Target, an ECF-type sigma factor sensor from Bacteroidota: MKRYSKILRNLALITSVMIVAQTIQAQGDPGYKYQQKREKIKAHRIAFITEKLDLSPEEAQIFWPVYNEQEAKMEEEIKGFREKYDISPRNIWEISDKEAEELADAQLEHEQKMLNLKKEFHAQLKQILPPKKILMLIEADREFKVELMKRLSGR

Starting binder, a 65-residue minibinder: MTEDEAVEYLAKLIYEQSKSSGDLNPYKVLTAINSDDSLSEEDKKKLADMFLDFDEEYPGGEFSV

Predicted starting complex, target first:
Amino acid sequence: MKRYSKILRNLALITSVMIVAQTIQAQGDPGYKYQQKREKIKAHRIAFITEKLDLSPEEAQIFWPVYNEQEAKMEEEIKGFREKYDISPRNIWEISDKEAEELADAQLEHEQKMLNLKKEFHAQLKQILPPKKILMLIEADREFKVELMKRLSGR
Amino acid sequence: MTEDEAVEYLAKLIYEQSKSSGDLNPYKVLTAINSDDSLSEEDKKKLADMFLDFDEEYPGGEFSV
Repeated sequence: MKRYSKILRNLALITSVMIVAQTIQAQGDPGYKYQQKREKIKAHRIAFITEKLDLSPEEAQIFWPVYNEQEAKMEEEIKGFREKYDISPRNIWEISDKEAEELADAQLEHEQKMLNLKKEFHAQLKQILPPKKILMLIEADREFKVELMKRLSGR
Repeated sequence: MTEDEAVEYLAKLIYEQSKSSGDLNPYKVLTAINSDDSLSEEDKKKLADMFLDFDEEYPGGEFSV
């Protein structure tokens, strides 16, 4: 939250005040609806990857805890990166040269951290999946992004 | 461009970028759209808005395994 743009931070503050004023209606909380959507996406990804990799029950029992931990680590890095900067992807071409330089430098650090997490994950995968299923996972991940883009655009 | 055409454009771009770099970088996606001289300014805006809506709902879309 500390790195949001002034516009995004102001919108978040306004939303928070409105949510407090409507505390009796917890089911209308934007945070609650957002969490429900993310849970549905996670369930869809699990089903998609399980089918794509043809995971055995034994493989699935070991694989999913490791995958879920990796997902959480990567999401935490993405969240931290986006919070650290006052720049939204929506406004990439409206930022100052100073902001662009800071974002460009920060992108390289972010990519390095993401790569390190992938290397750790890959090392774990080599102990629990056959090499061909590791390759299938990499392709399934790409295919899932496409599938998700198509589903959300049709909403 | 039609909604279906915009979806297919973004689907191809998302797949190709994920394949080449491993991660889906929202700034690189937006740059690719903006740099495509075959697109009108109206189509660039439509594609960018559609992609940003996707990215806002799925920040985890940035990661690849």

The site is largely helical. Binder helix 1 lies along the target's R142, V146 and M149, helix 2 meets its P89 and I92, and helix 3 reaches from its R82 and R90 to its L148 and L152. The binder's tail runs past the target's M74 toward F121 and L137. Every structure here, and every gain, loss or tie, is a computed estimate rather than a measurement.

## Mutant 1

If G61A is made in the starting binder, does binding suffer?

Prediction: No, it holds about steady. Glycine in the binder's tail only grazes target K145. Alanine adds a methyl group but merely brushes R45, K145 and L148, apparently too lightly to matter. The starting design stays.

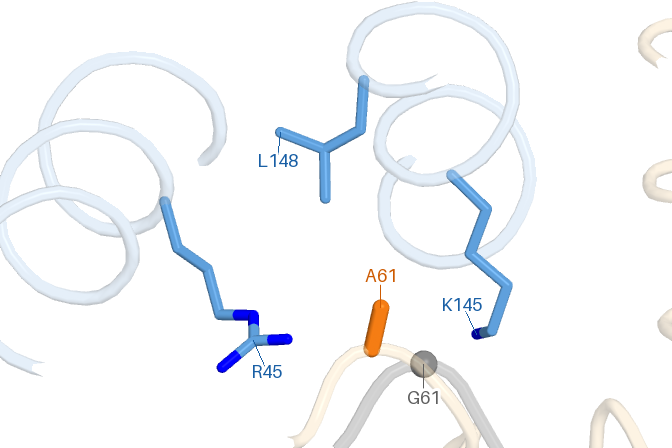
G61A near target R45, K145 and L148, with the old side chain gray, the new one orange and target residues blue. Each close-up shows one of several predicted models, with close polar atoms joined by dashes; a bond that most other predictions lack is treated as absent in the text.

## Mutant 2

Could L52M and E56G cost the binder some of its grip?

Prediction: Yes, the grip loosens. In helix 3, L52 rests on target P89 and R90, while E56 forms a salt bridge with R90. The mutant cannot be placed with confidence, so its contacts are unknown. Glycine removes a charge and may weaken the helix, but neither replacement is tested alone.

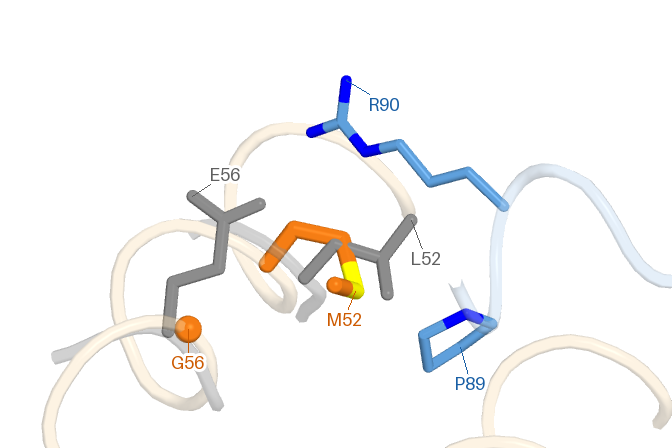
L52M and E56G with target P89 and R90.

## Mutant 3

How does affinity change with A11S and P59K?

Prediction: It falls. Serine in helix 1, like alanine, only skims target V146 and K150. In the tail, K59 gains contact with target R82, including a backbone hydrogen bond. Losing proline's rigidity, or bringing two positive side chains together, may outweigh that gain, though the serine could also contribute.

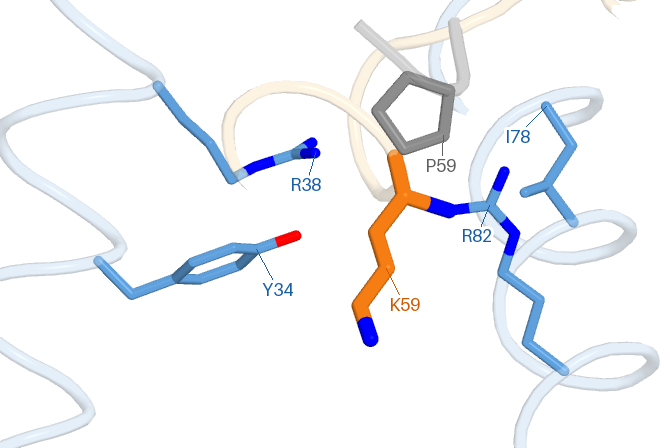
P59K with target Y34, R38, I78 and R82.

## Mutant 4

Tighter or looser binding after L52F?

Prediction: Looser. Phenylalanine meets the same target residues as leucine, P89 and R90, while binder Y27 loses touch with target L103. The rigid ring may fit this spot less comfortably than leucine does.

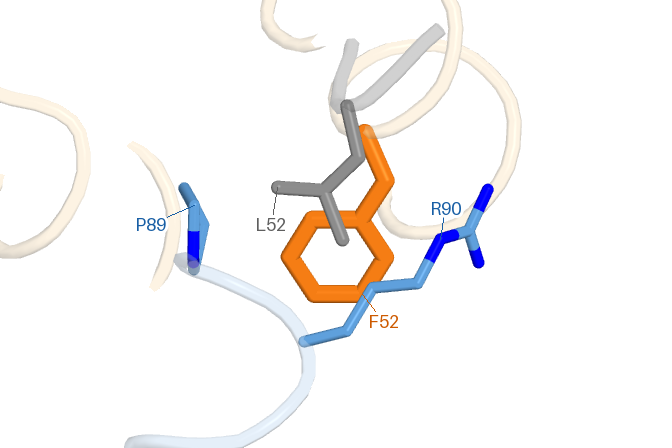
L52F against target P89 and R90.

## Mutant 5

Would Y27F, T31D and F63N together harm binding?

Prediction: Yes, binding suffers. In helix 2, F27 still lies against target P89 and I92, trading L103 for I87, and D31 gives up a faint touch on W93. In the tail, N63 loses phenylalanine's packing with target E71, M74, E75 and I78 and its backbone hydrogen bond to K145. That is the most visible loss, but blame cannot be assigned to one replacement.

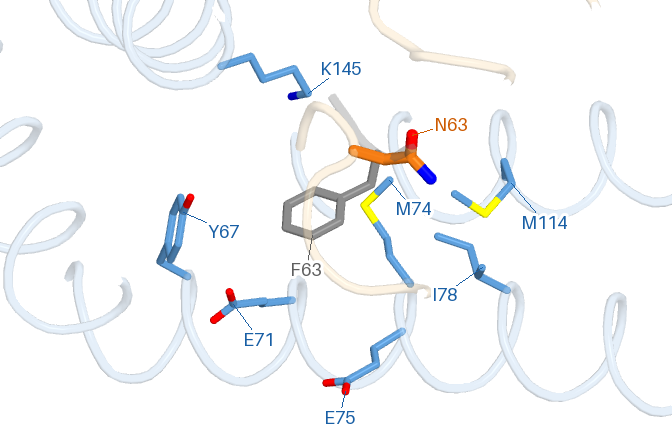
F63N among target Y67, E71, M74, E75, I78 and K145.

## Mutant 6

Might F54Y with G61A weaken the binder's hold?

Prediction: No, the hold tightens. Y54 in helix 3 keeps the ring's contact with target L148 and M149, gives up L152, and adds a hydrogen bond to the backbone of K145. A61 again makes only glancing contact. Since G61A alone is neutral, the tyrosine probably supplies the gain, its hydroxyl anchoring a ring that already sits on nonpolar side chains. Both replacements enter the best design so far.

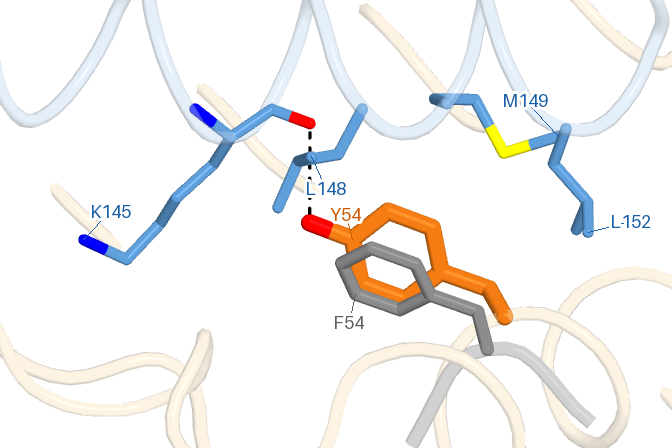
F54Y with target K145, L148, M149 and L152.

## Mutant 7

What do D4W, K19R and E62G do to affinity?

Prediction: Affinity falls. In helix 1, position 4 finds no lasting partner before or after, and R19 leans on target R142 as lysine does. In the tail, G62 forfeits glutamate's salt bridge to target R82 and its contact with I78. That is a likely cause, although binder Y58 also loses its hydrogen bonds to the target's backbone.

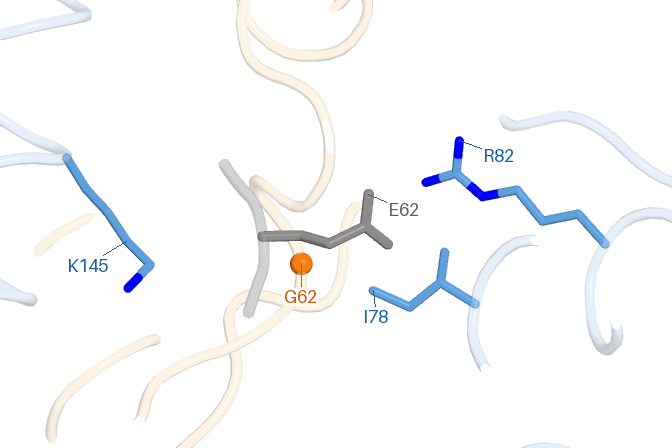
E62G near target I78, R82 and K145.

## Mutant 8

Is binding tighter or looser with Y58L?

Prediction: Looser. Leucine preserves this tail position's nonpolar contacts with target I41, L148 and L152, but cannot make tyrosine's hydrogen bonds to the backbone of L148 and L152. Binder Y27 also loses contacts some distance away. Hydrophobic bulk alone seems insufficient at position 58.

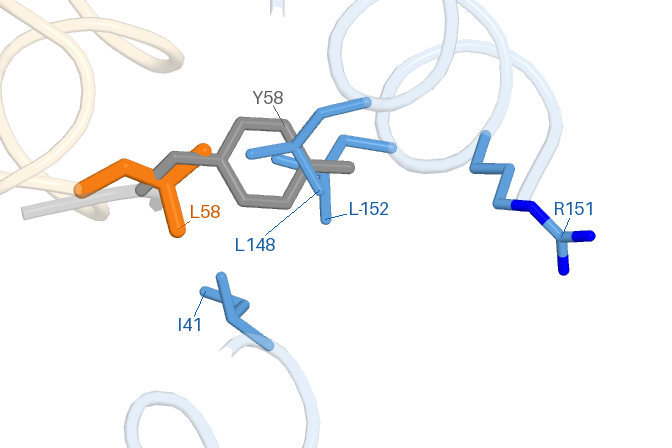
Y58L among target I41, L148, R151 and L152.

## Mutant 9

If D4Q is made, does binding suffer?

Prediction: No, it is about the same. Neither aspartate nor glutamine at this early helix 1 position engages the target consistently, so removing the charge probably changes little. The best design so far keeps D4.

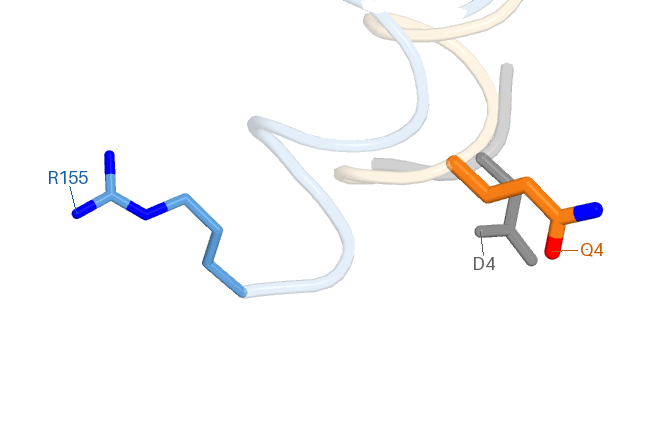
D4Q with target R155.

## Mutant 10

Could L24D and P26W loosen the grip?

Prediction: Yes, it loosens. Loop residue 24 leaves target K145 for I78 and a salt bridge with R82. In helix 2, tryptophan extends proline's contact with target P89 to I87, S88 and I92. However, binder Y27 loses its hydrogen bond to the I87 backbone and its contact with S88 and P89. The new ring may be crowding out its neighbor.

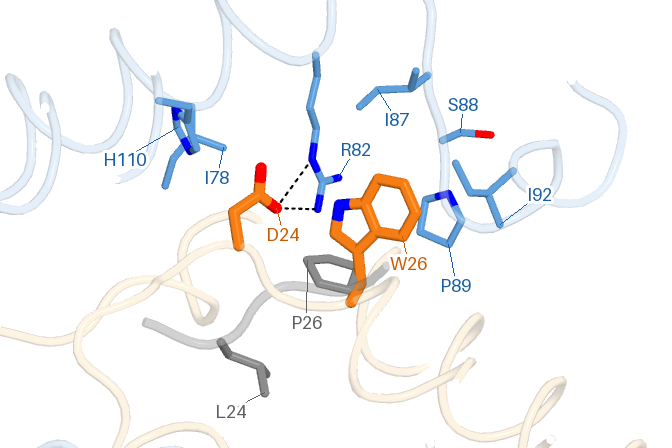
P26W and L24D with target I78, R82, I87, S88, P89 and I92.

## Mutant 11

How does affinity respond to Y54F and E62F?

Prediction: It drops. F54 regains target L152 but has no hydroxyl to bond with the K145 backbone. F62 abandons target I78 and the R82 salt bridge to lie against K145 and M149. Each replacement trades a polar anchor for nonpolar contact, and either or both may account for the drop.

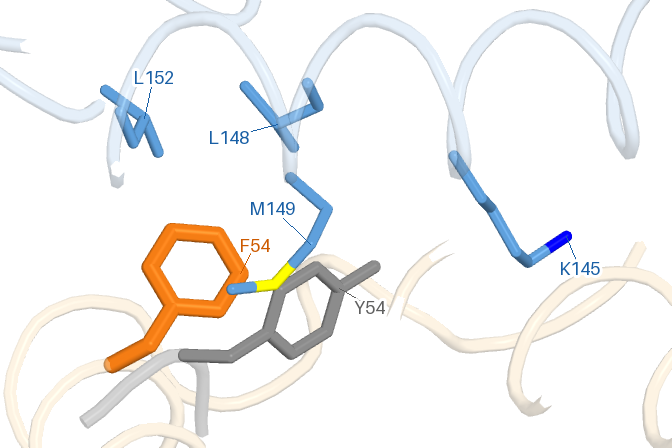
Y54F with target K145, L148, M149 and L152.

## Mutant 12

Tighter or looser after E3H?

Prediction: Tighter. Glutamate near the start of helix 1 has no stable partner, whereas histidine sits against target S153 and hydrogen-bonds to its backbone. This plausibly secures the end of the helix. Contacts shift elsewhere too, with binder A61 gaining a hydrogen bond to target K145 and binder E62 one to H110. H3 joins the best design so far.

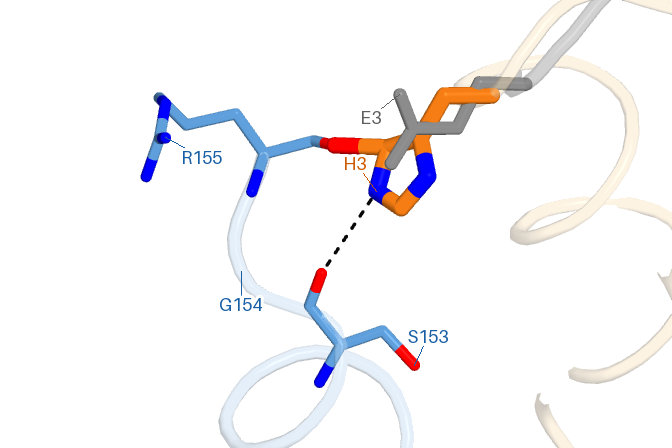
E3H beside target S153, G154 and R155.

## Mutant 13

Would binding suffer from H3D, S18Q and E62L?

Prediction: Yes, severely. D3 loses histidine's hold on target S153. L62 gives up target I78, the R82 salt bridge and the H110 hydrogen bond, and scarcely reaches K145. Q18 in helix 1 adds hydrogen bonds to target K145 and the R142 backbone, but these apparently cannot offset losses at both ends of the binder.

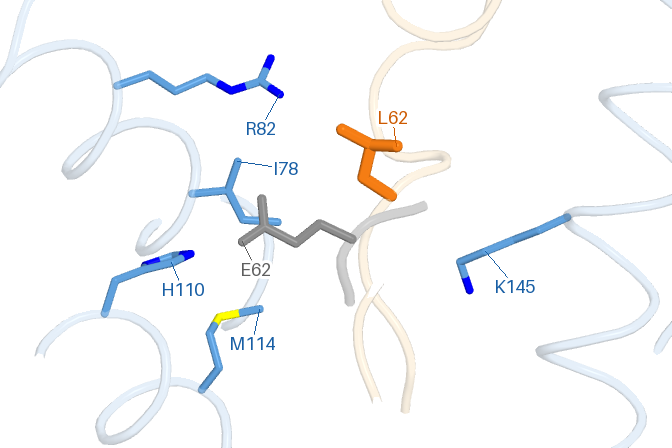
E62L with target I78, R82, H110, M114 and K145.

## Mutant 14

Might V7A cost the binder some grip?

Prediction: Yes, a great deal. Valine in helix 1 only brushes target K150 and S153, and alanine is similarly faint against M149 and S153, so direct contacts do not explain the size of the loss. Distant hydrogen bonds vanish, from binder N25 to target Q107 and from binder A61 to target K145. Valine may help hold the binder's shape or orientation.

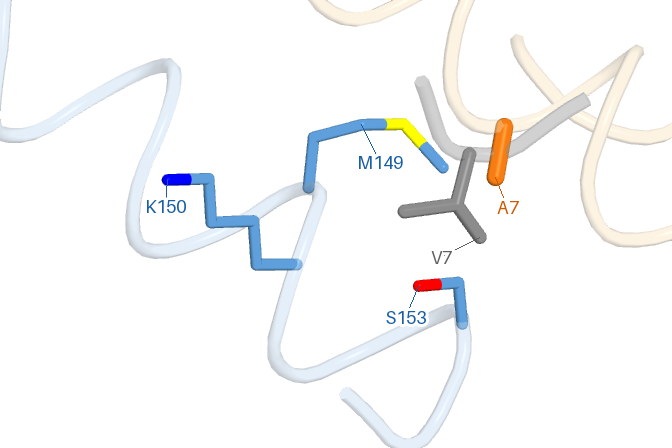
V7A near target M149, K150 and S153.

## Mutant 15

What happens to affinity with L52M, E57D and V65S?

Prediction: It declines. M52 keeps target P89 and R90. The shorter D57 in helix 3 retains the salt bridge to target K37 but no longer reaches L152. At the tail's tip, S65 hydrogen-bonds to target D141 while losing valine's contact with F121 and I138. Reduced nonpolar packing is a plausible cause, though no replacement is isolated.

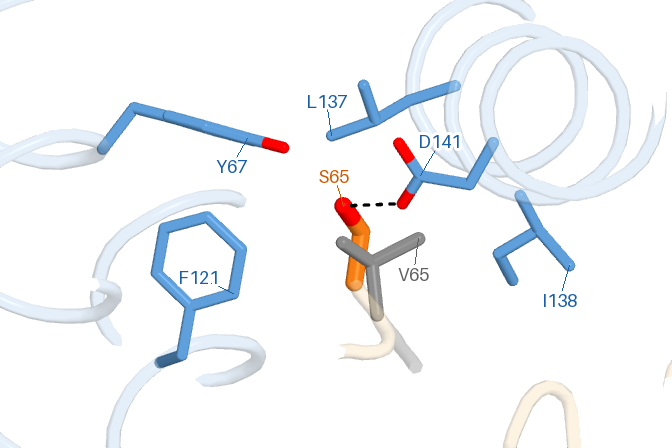
V65S among target Y67, F121, L137, I138 and D141.

## Mutant 16

Tighter or looser with Y15K, D55N and V65T?

Prediction: Looser. K15 in helix 1 keeps target V146 and gains a backbone hydrogen bond to R142, but loses tyrosine's bond to E139 and its packing against E139 and R142. Uncharged N55 in helix 3 cannot keep the salt bridge to target R82. T65 bonds to target D141 and touches Y67 but leaves L137 and I138. Any of these losses could matter.

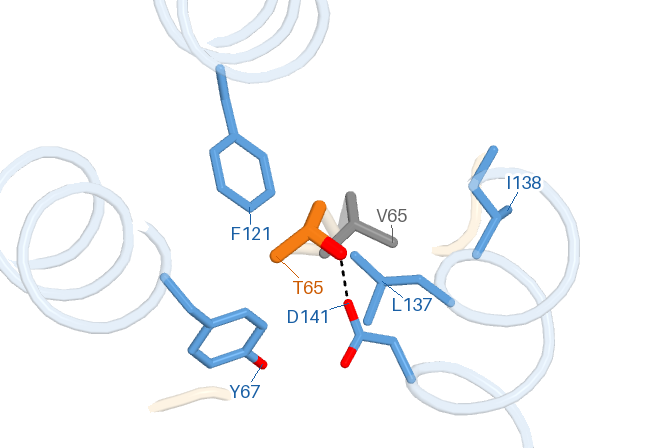
V65T among target Y67, F121, L137, I138 and D141.

## Mutant 17

If A11N is made, is binding harmed?

Prediction: Yes, greatly. Alanine in helix 1 lightly touches target V146 and K150. Asparagine presses on V146 without gaining a hydrogen bond, and binder H3 loses its packing against target S153. A larger polar group on this nonpolar patch may push the helix out of place.

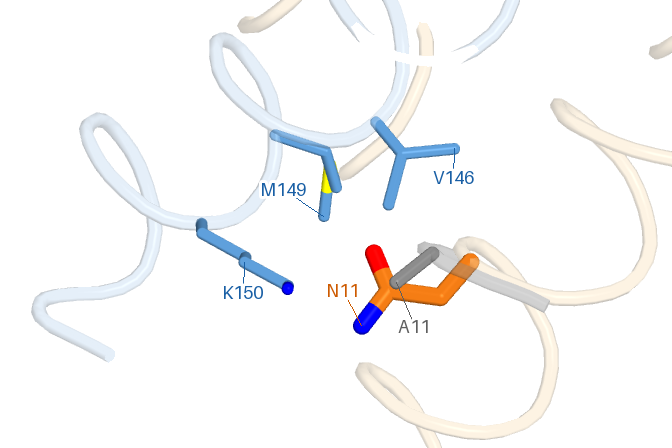
A11N facing target V146, M149 and K150.

## Mutant 18

Could E8R weaken the grip?

Prediction: Yes, the grip weakens. Neither side chain at this helix 1 position holds on to the target, so contacts offer no explanation. Reversing the charge near a lysine- and arginine-rich surface may be unfavorable even without touching it.

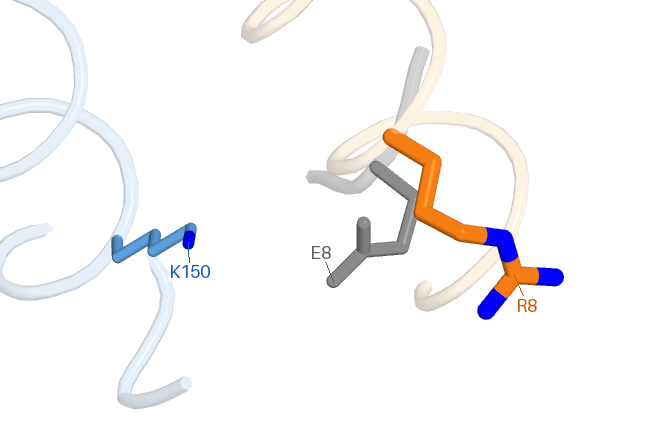
E8R with target K150.

## Mutant 19

How does affinity change with T31A, E56D and F63A?

Prediction: It rises. Position 31 stays clear of the target, and D56 loses the salt bridge to target R90. A63 sheds target Y67, Q70 and E71 but keeps M74 and the backbone hydrogen bond to K145, both of which N63 largely or wholly lost earlier. The contacts do not explain the gain. A smaller residue may let the tail settle more easily, but the credit belongs to the group, and all three replacements are kept.

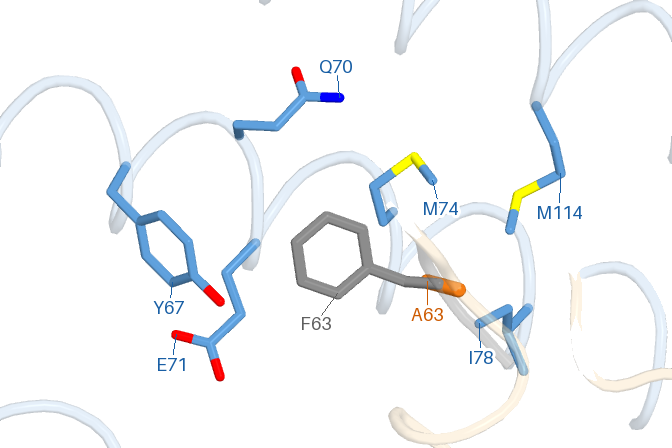
F63A with target Y67, Q70, E71, M74 and I78.

## The final design

The best design overall carries E3H, T31A, F54Y, E56D, G61A and F63A. It has a confidently modelled interface and is predicted to bind far better than the start.

Final sequence: MTHDEAVEYLAKLIYEQSKSSGDLNPYKVLAAINSDDSLSEEDKKKLADMFLDYDDEYPGAEASV

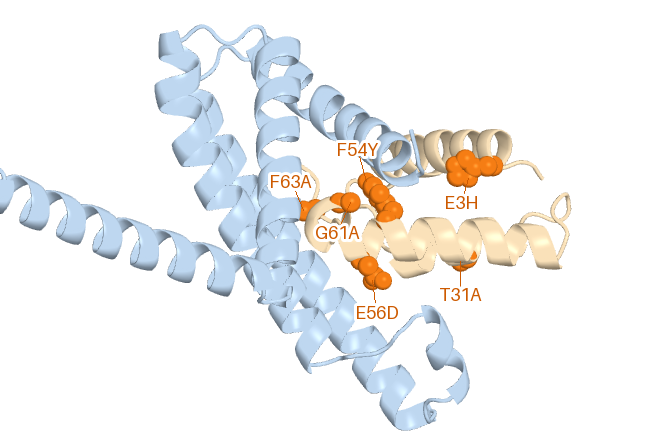
The final complex, with the target pale blue, the binder pale orange and side chains that differ from the start as orange spheres.

## What this target wants

The predictions favor rings that combine packing with hydrogen bonding: binder H3 at target S153, Y54 at target K145, L148 and M149, and Y58 at target I41, F144, L148 and R45. Binder Y15 and Y27 follow the same pattern, though neither is tested alone.

They also favor acids at binder positions 55, 57 and 62, facing target R82 and K37, and valine at 65, against target F121, L137 and I138. That evidence comes from combined replacements. Not every starting contact is needed, since the final design does without the ring at 63 and the salt bridge from 56.

Along helix 1, the predictions favor keeping V7, E8 and a small A11, however slight their contacts look, while position 4 tolerates glutamine. They argue against alanine at 7, arginine at 8, asparagine at 11, phenylalanine at 52 and leucine at 58, and suggest caution with bulk at 26 that could displace binder Y27.